User: The target is ATP synthase subunit delta from a marine sediment metagenome, possibly just one domain of it: MEKQKIIEDVFDKALEIILKLNVKEYHNFIKKLILDNIEIGDETIFIGSSDQRKISESFIEDINKELKSKGEKGVLKLSVSYLPIKGGVVIGYGKIRKNISLELLLKNVREESEMQISKDLFN

The starting binder is a 116-residue nanobody: EVQLQASGGGLVQAGGSLRLSCAASRSLSDFDALGWYRQAPGKQRELVASIVRGFGPSYPDSVKGRFAISRDNAENTVYLQMNSLKPEDTAVYYCNTMLDFGRDFWGQGTQVTVSS

Computed backbone of the complex, before any changes:
């Protein structure tokens, strides 16, 4: 109980910090999420409606230029459909999507941290 | 292969309500996303509501709390309920669907005019 509350407090704080990033810092964060998780270079990028003013087609085009400079297919596109997520992205390709929303990223890190702490305590 | 027919536009006084309908030529369950967009003269098209598969509805701040997207799978119809209408909501409204997380299909627009 107390251990779980401490872990939850840390991740709630991390979420607050990410949501308070200025536009440049948030762009760097989103760019890293995209670059680390695309495979082909023609995927569709979905963002949250709260990010509509922060993330534009020109931001995606800058990423496309970087992909092309590395010899990759740089034809990512920003979806016209928005998601009810607080941050991060979802990447679509054909019938497949990869959910890299901020909420899911933090949930997965929390679960991995809780499992490792449990193993350390009981082994 | 996807045909969309939007209807329900018209003239309404500020503070009033309208409900737009968009009939699709195939099952709504085939689509990865459904949405409503609007474009006022001289302005860029903007989102007013969307549903992406696996997520709930999404709205921009400008209409959140006033507009509601819904669907009737039996009728293959997407709806936009617009309440507390303002003159700034005057635009042509379009419905959209998406296949394969990237193939968009657009309907013909329906004019909504909100008088002050």
């Amino acid at each position: 109980m107390e251990k779980q509350k401490i872990i939850e407090d840390v991740f709630d704080k991390a979420l607050e910090i990410i949501l308070k990033l200025n536009v440049k810092e948030y762009h760097n964060f989103i760019k890293k999420l995209i670059l680390d998780n695309i495979e082909i270079g023609d995927e569709t990028i979905f963002i949250g409606s709260s990010d509509q003013r922060k993330i534009s087609e020109s931001f995606i085009e800058d990423i496309n230029k970087e992909l092309k400079s590395k010899g990759e297919k740089g034809v990512l596109k920003l979806s016209v459909s928005y998601l009810p997520i607080k941050g991060g992205v979802v990447i679509g390709y054909g019938k497949i999507r990869k959910n890299i929303s901020l909420e899911l990223l933090l949930k997965n890190v929390r679960e991995e941290s809780e499992m490792q702490i449990s193993k350390d305590l009981f082994n | 292969e996807v045909q969309l027919q939007a209807s329900g536009g018209g003239l309404v006084q500020a503070g009033g309500s309208l409900r737009l309908s968009c009939a699709a030529s195939r099952s709504l369950s085939d689509f990865d996303a459904l949405g409503w967009y609007r474009q006022a003269p001289g302005k860029q098209r903007e989102l007013v509501a969307s549903i992406v598969r696996g997520f709930g509805p999404s709205y921009p701040d400008s209409v959140k709390g006033r507009f509601a997207i819904s669907r009737d799978n039996a009728e293959n119809t997407v709806y936009l309920q617009m309440n507390s209408l303002k003159p700034e909501d005057t635009a042509v409204y379009y419905c959209n669907t998406m296949l394969d997380f990237g193939r968009d299909f657009w309907g013909q627009g329906t004019q909504v005019t909100v008088s002050s």

Where do they meet?

Expert: The target site combines strand residues such as T44, F46, V90, G92 and R97, loops including D42 to E43 and V75 to P84, and a helical edge at S49, Q52 and R53. The nanobody's CDR3 lies against the strands, while CDR2 and the framework cover the stretch from V80 to P84. Numbering is sequential along each chain and follows no antibody scheme. Every structure and binding outcome here is computed, and none is measured.

User: Each replacement is in the nanobody, and each round is compared with the working design, the best so far. What does S58->A do in CDR2?

Expert: It is predicted to bind much better, and becomes the working design. Serine packs against target L83 and P84; alanine keeps both and adds Y82. A methyl group probably suits this largely nonpolar patch better than a hydroxyl.

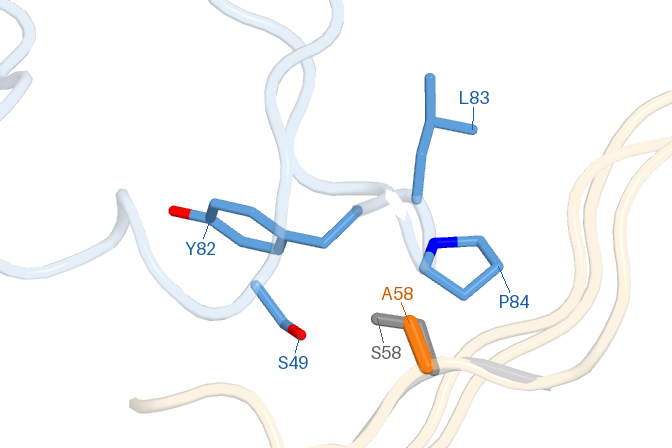
S58->A near target Y82, L83 and P84, with the old side chain gray, the new one orange and the target blue. In every panel, a dashed line is a polar contact in that particular model; the description keeps to bonds found in a majority of the models.

User: What about Y59->L in CDR2 with G102->L in CDR3?

Expert: The pair is predicted to be neutral and is not kept. Position 59 hydrogen-bonds to target S49 through its backbone, which leucine does too. Where glycine only grazes target T44, L102 makes a backbone hydrogen bond to K77, but binder F55 loses target I85.

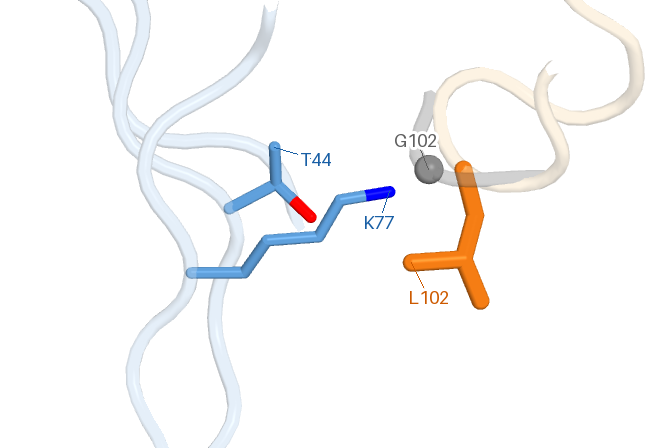
G102->L beside target T44 and K77.

User: And R53->K, F55->E, A58->S and F101->Y together?

Expert: The modelled interaction gets far weaker, with no reliable placement of the nanobody. The set undoes the helpful alanine, puts a charge where F55 covers target L83, P84, I85 and V90, and adds a hydroxyl to the ring lying against target F46. No single cause can be separated out.

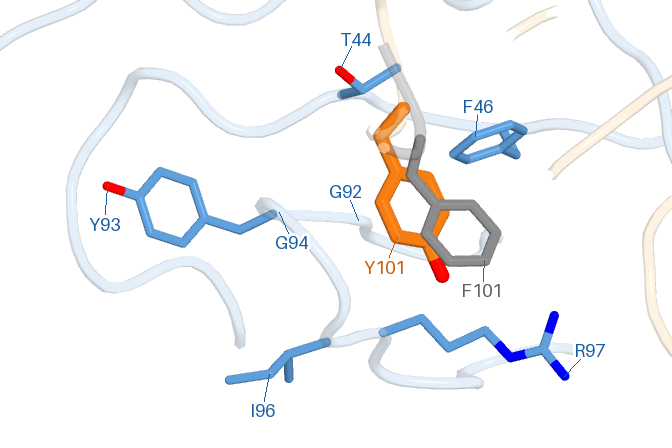
F101->Y laid onto the earlier pose, near target T44, F46, G92 and R97.

User: How do V52->E, G56->E, M98->P and F101->I fare?

Expert: This variant is predicted to bind much worse, and its docking is uncertain. Binder V52, M98 and F101 all rest on target F46, so three of that ring's partners change at once, while G56 only skims P84. Glutamate beside a nonpolar surface, or proline constraining CDR3, could be responsible.

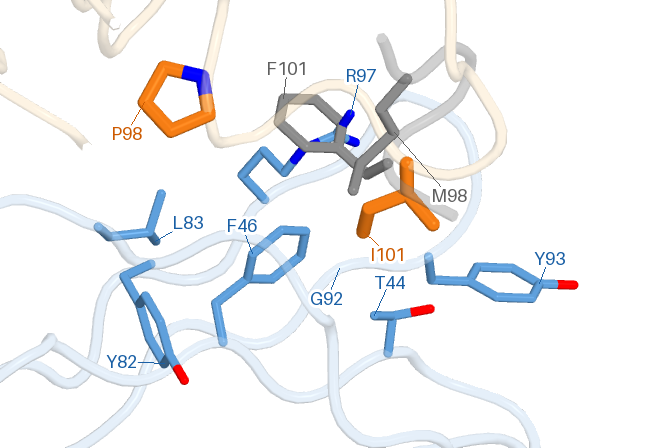
F101->I and M98->P with target T44, F46, L83 and R97.

User: What happens with A33->E alone, in CDR1?

Expert: It is predicted to be strongly deleterious, and no convincing complex forms. Alanine only brushes target S81, so there is little contact to lose. More likely, the space cannot take a longer, charged side chain.

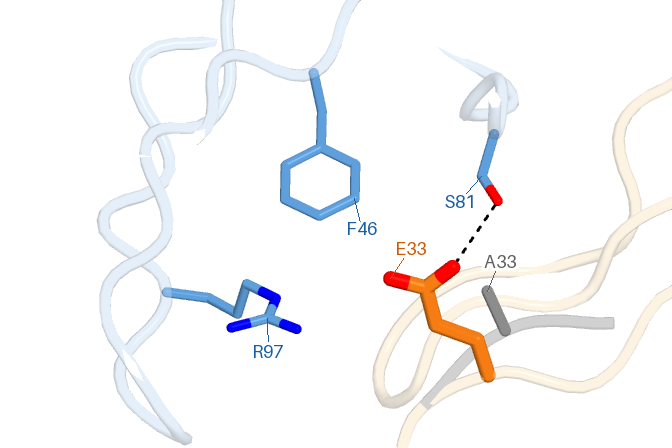
A33->E near target F46, S81 and R97.

User: What of F101->I with G102->R?

Expert: The modelled interaction gets stronger, and both join the working design. Isoleucine keeps the backbone hydrogen bond to target T44 and the packing on F46, G92 and R97, trading K95 for Y93. Unlike glycine, arginine reaches the backbone of target D42 and V75 with hydrogen bonds, and it also packs and bonds with K77. Its long, donor-rich side chain suits exposed carbonyls, though the credit belongs to the pair. Framework E46 also gains a salt bridge to target R53.

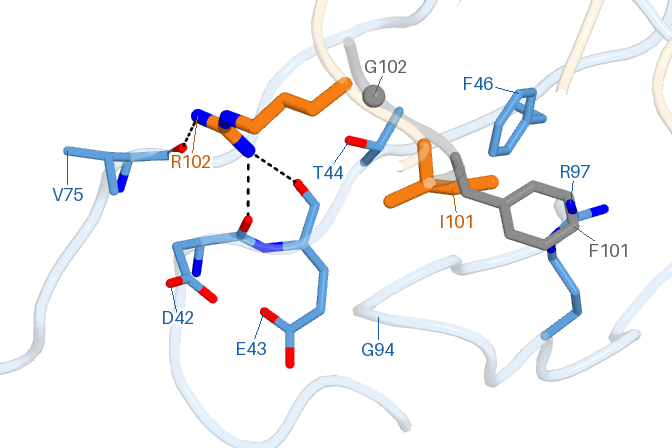
F101->I and G102->R among target D42, T44, F46, V75 and R97.

User: And F55->Y with M98->Q?

Expert: Predicted binding is about the same, so neither is adopted. Tyrosine holds target L83 and P84 but loses V90. Glutamine gives up methionine's packing on target F46 for a hydrogen bond to S79. The losses and the gain may balance.

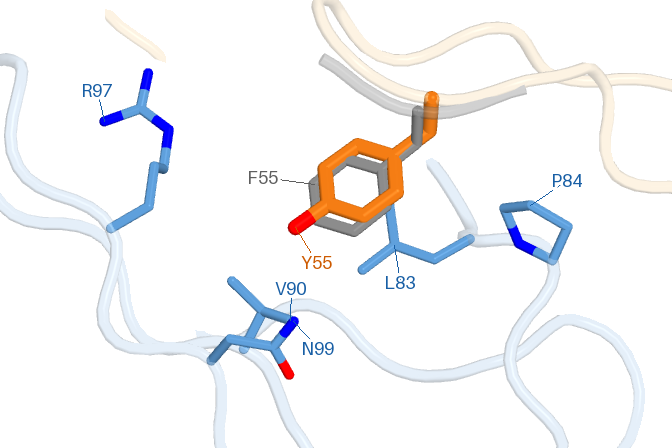
F55->Y near target L83, P84 and V90.

User: What do S50->M and I101->W do?

Expert: They are predicted to be highly deleterious, leaving no dependable binding geometry. Methionine lacks the hydroxyl with which binder S50 bonds to the backbone of target Y82, and tryptophan may crowd the spot isoleucine fills beside F46 and G92.

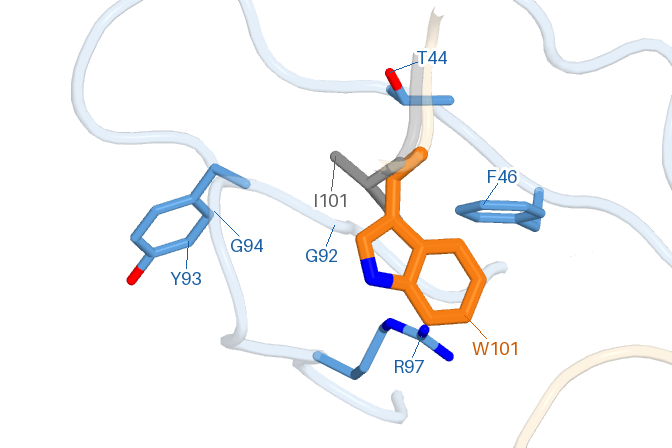
I101->W laid onto the earlier pose, near target T44, F46 and G92.

User: How about N96->I in CDR3?

Expert: It is predicted to bind worse. Asparagine lightly touches target V80 and S81, and isoleucine packs properly on V80. However, binder W106 loses V80, L47 loses S49, and S50 shifts its packing from Y82 to S81. That rearrangement seems to outweigh the local gain.

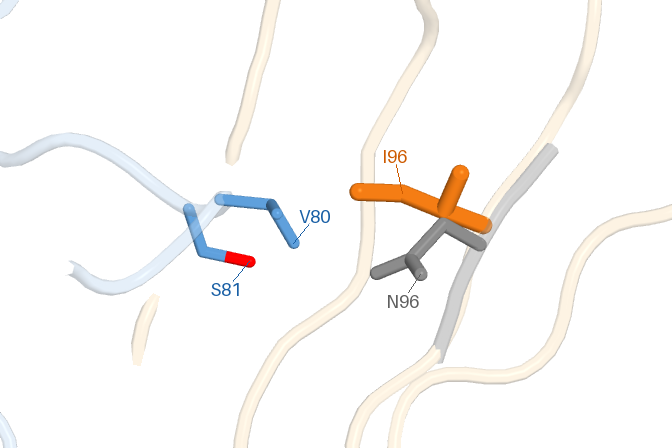
N96->I beside target V80 and S81.

User: What comes of R53->G, F55->M, Y59->W and N96->T?

Expert: The modelled interaction becomes much weaker, and the nanobody finds no settled position. Previously, binder R53 bonds through its backbone to target R97, and F55 covers L83, P84 and V90. A flexible glycine and the loss of that ring might loosen CDR2, but the four replacements cannot be disentangled.

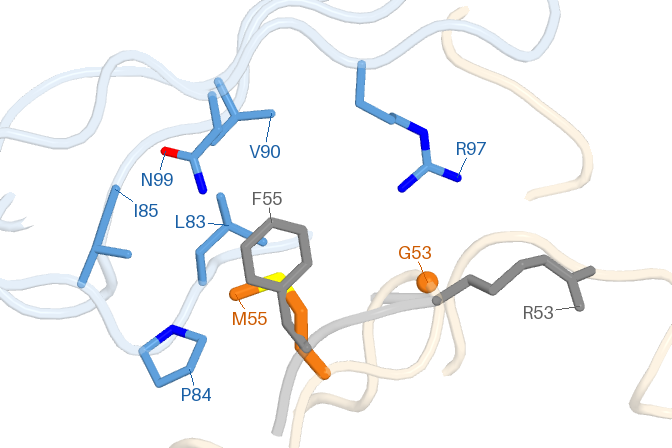
F55->M and R53->G laid onto the earlier pose, near target L83, P84, V90 and R97.

User: And I101->H with R102->W?

Expert: That pair is predicted to bind far worse. Histidine keeps the bond to target T44 but leaves F46 for G94 and K95. Tryptophan only grazes T44 and K77, with none of arginine's hydrogen bonds, and binder D104 loses its salt bridge to target K77. Both nonpolar cover and polar anchoring are lost.

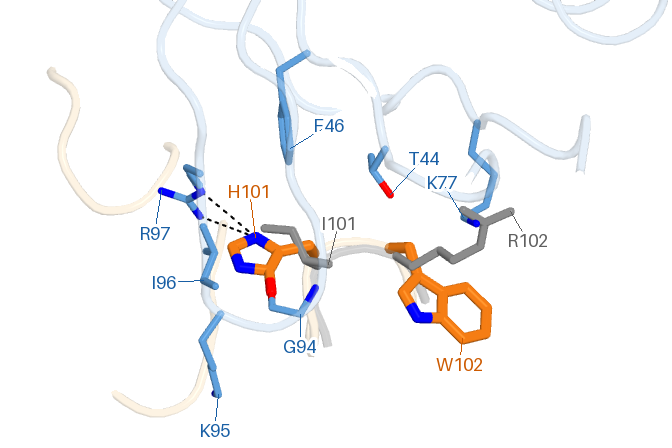
I101->H and R102->W with target T44, F46, K77, G94 and K95.

User: What does F55->Y do by itself?

Expert: Alone, it is predicted to be strongly deleterious. The ring again keeps target L83 and P84 and loses V90, while binder R102 loses its bond to target V75. These small shifts hardly explain so large a drop. Since the same replacement is neutral alongside M98->Q, glutamine appears to compensate.

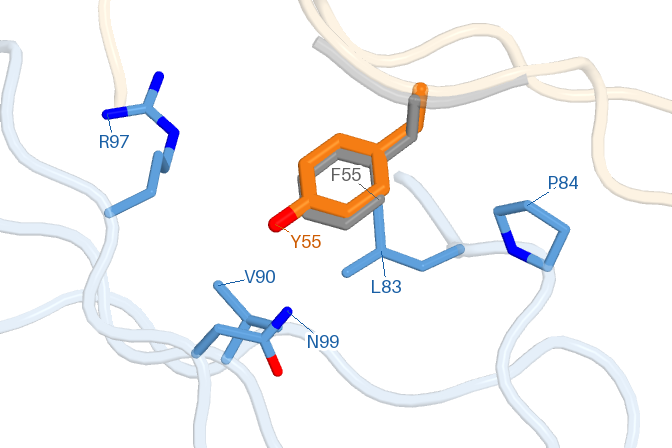
F55->Y with target L83, P84 and V90.

User: What about F55->L, Y59->R, M98->S and R102->Y?

Expert: Modelled binding gets far weaker, and the nanobody docks differently. L55 moves to target K86, S98 to P84 and Y102 to R97, while R59 has no stable partner. Giving up the packing on target F46 and arginine's bonds to D42 and V75 may release the original arrangement.

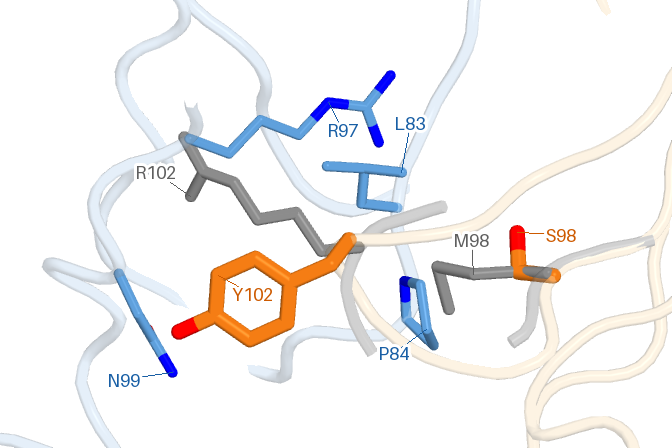
R102->Y and M98->S near target L83, P84 and R97, with the old binder laid onto the new pose.

User: And the binder's R53->T?

Expert: It is predicted to bind much worse, with no trustworthy complex. Arginine's hydrogen bond to target R97 uses the backbone, and threonine would remove a close pairing of positive charges, so the contacts do not explain this. Perhaps a branched side chain disturbs the shape of CDR2.

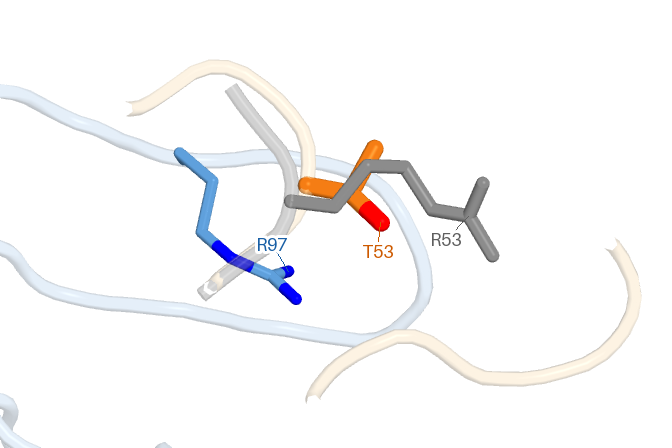
The binder's R53->T beside target R97.

User: How does Y59->R with I101->L turn out?

Expert: It is predicted to be neutral, so the working design stands. R59 preserves the backbone bond to target S49. Leucine, close to isoleucine in size and character, keeps the bond to T44 and the packing on F46, G92 and R97, swapping Y93 for K95.

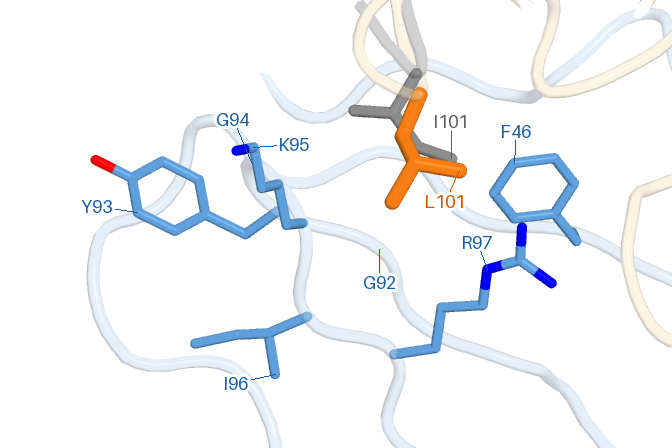
I101->L among target F46, G92, Y93, K95 and R97.

User: What of A33->N, F55->G, I101->Y and R102->F?

Expert: The modelled interaction weakens sharply, and no placement is credible. Position 33 grows beside target S81, the ring over L83 and P84 disappears, position 101 gains bulk, and phenylalanine cannot supply arginine's side-chain hydrogen bonds. Any of these could contribute.

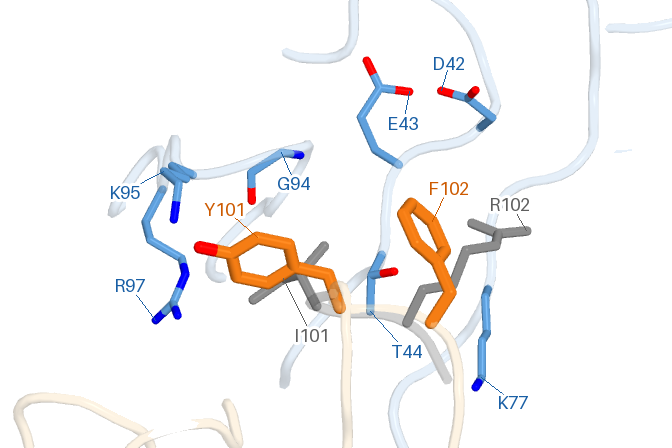
I101->Y and R102->F laid onto the earlier pose, near target D42, T44, K77 and R97.

User: And S50->G in CDR2?

Expert: The replacement is predicted to be severely deleterious, leaving the complex ill-defined. Serine packs on target Y82 and hydrogen-bonds to its backbone. Glycine has no side chain for either job, which suggests this small polar residue is an anchor.

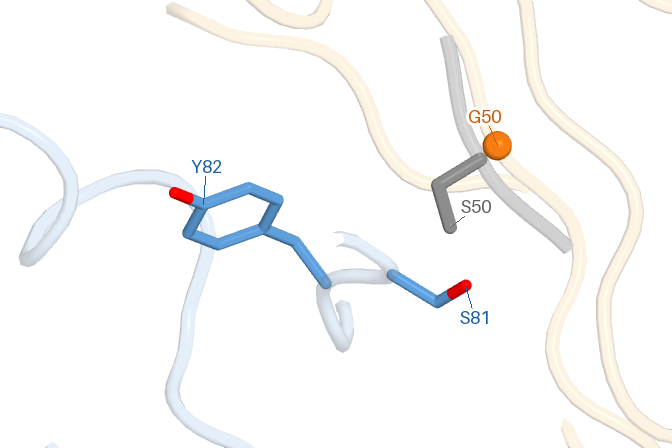
S50->G laid onto the earlier pose, beside target S81 and Y82.

User: What happens with A33->G, F55->Y, N96->I and M98->Q?

Expert: The combination is predicted to bind better and becomes the working design. Q98 leaves target F46 and now hydrogen-bonds to both S79 and S81. Y55 keeps L83 and P84 without V90, while G33 and I96 make only glancing contacts, like their predecessors. Binder I101 adds packing on target T44, and D104 on V80, though R102 loses its backbone bond to K77. Glycine may make room near S81, but it is never tested alone. F55->Y and N96->I are each deleterious singly in the predictions, so context evidently matters.

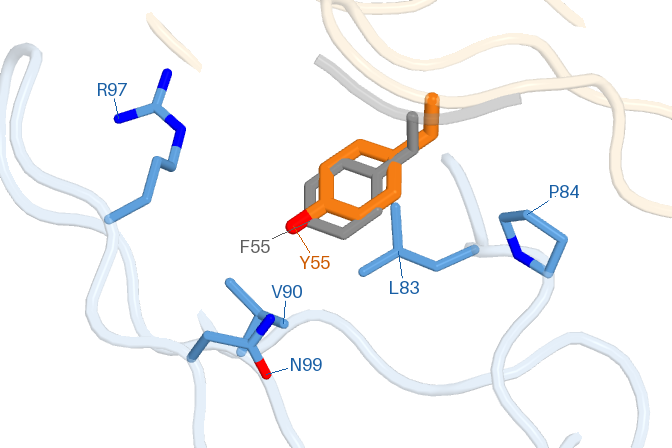
F55->Y in this combination, near target L83, P84 and V90.

User: And S50->T with I101->V?

Expert: The modelled interaction gets weaker, and the pair is dropped. Threonine packs on target Y82 but loses serine's hydrogen bond despite having a hydroxyl. The shorter valine retains T44 and F46 but no longer reaches G92 or R97. Even conservative replacements can lose contacts here.

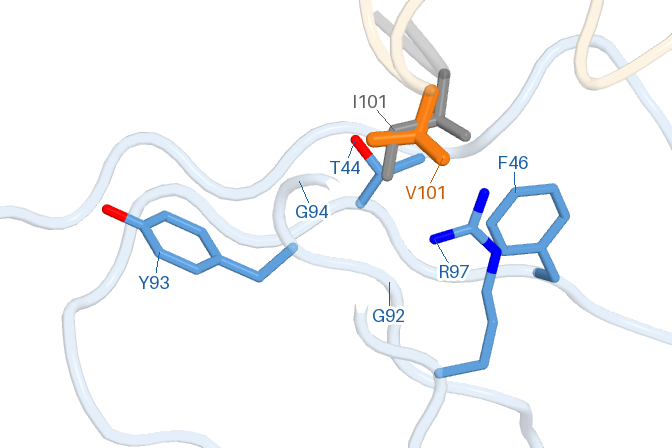
I101->V with target T44, F46, G92 and R97.

User: Which design is best overall?

Expert: The one carrying A33->G, F55->Y, S58->A, N96->I, M98->Q, F101->I and G102->R. It is predicted to bind far better than the start, with a confidently modelled interface: EVQLQASGGGLVQAGGSLRLSCAASRSLSDFDGLGWYRQAPGKQRELVASIVRGYGPAYPDSVKGRFAISRDNAENTVYLQMNSLKPEDTAVYYCITQLDIRRDFWGQGTQVTVSS

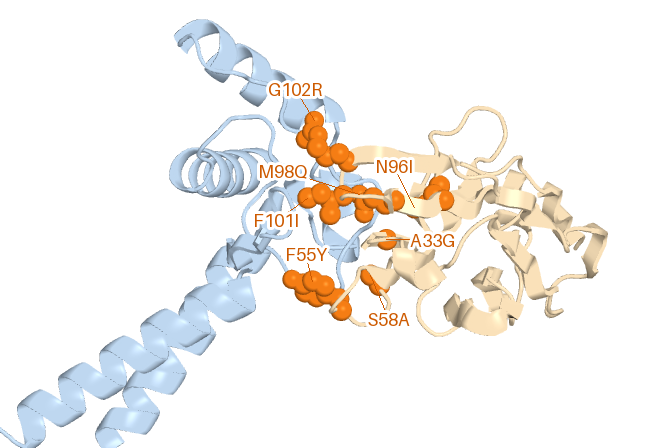
The final complex, with the target pale blue, the binder pale orange and side chains that differ from the start as orange spheres.

User: So what does this target want from a binder?

Expert: The predictions favor nonpolar cover for target F46 and Y82 to P84, ringed by hydrogen bonds. On the binder, that means valine at 52, alanine at 58, an aromatic ring at 55, and isoleucine or perhaps leucine at 101, whose backbone bonds to target T44. Tyrosine at 55 is tolerated only alongside Q98.

For polar contacts, they favor binder S50 against the backbone of target Y82, Q98 reaching S79 and S81, and R102 bonding to the backbone of D42, E43 and V75. Binder Y37 holds target V80, and binder D32, E46 and D104 form salt bridges with target R97, R53 and K77, respectively, though these binder positions are never varied. Position 59 bonds through its backbone and accepts different side chains.

The predictions argue against enlarging binder position 33, replacing S50 or the binder's R53, and putting aromatic rings at 102 or bigger rings at 101, although much of that evidence comes from combined replacements. They also favor judging replacements together, since one that is deleterious alone can belong to the best modelled design.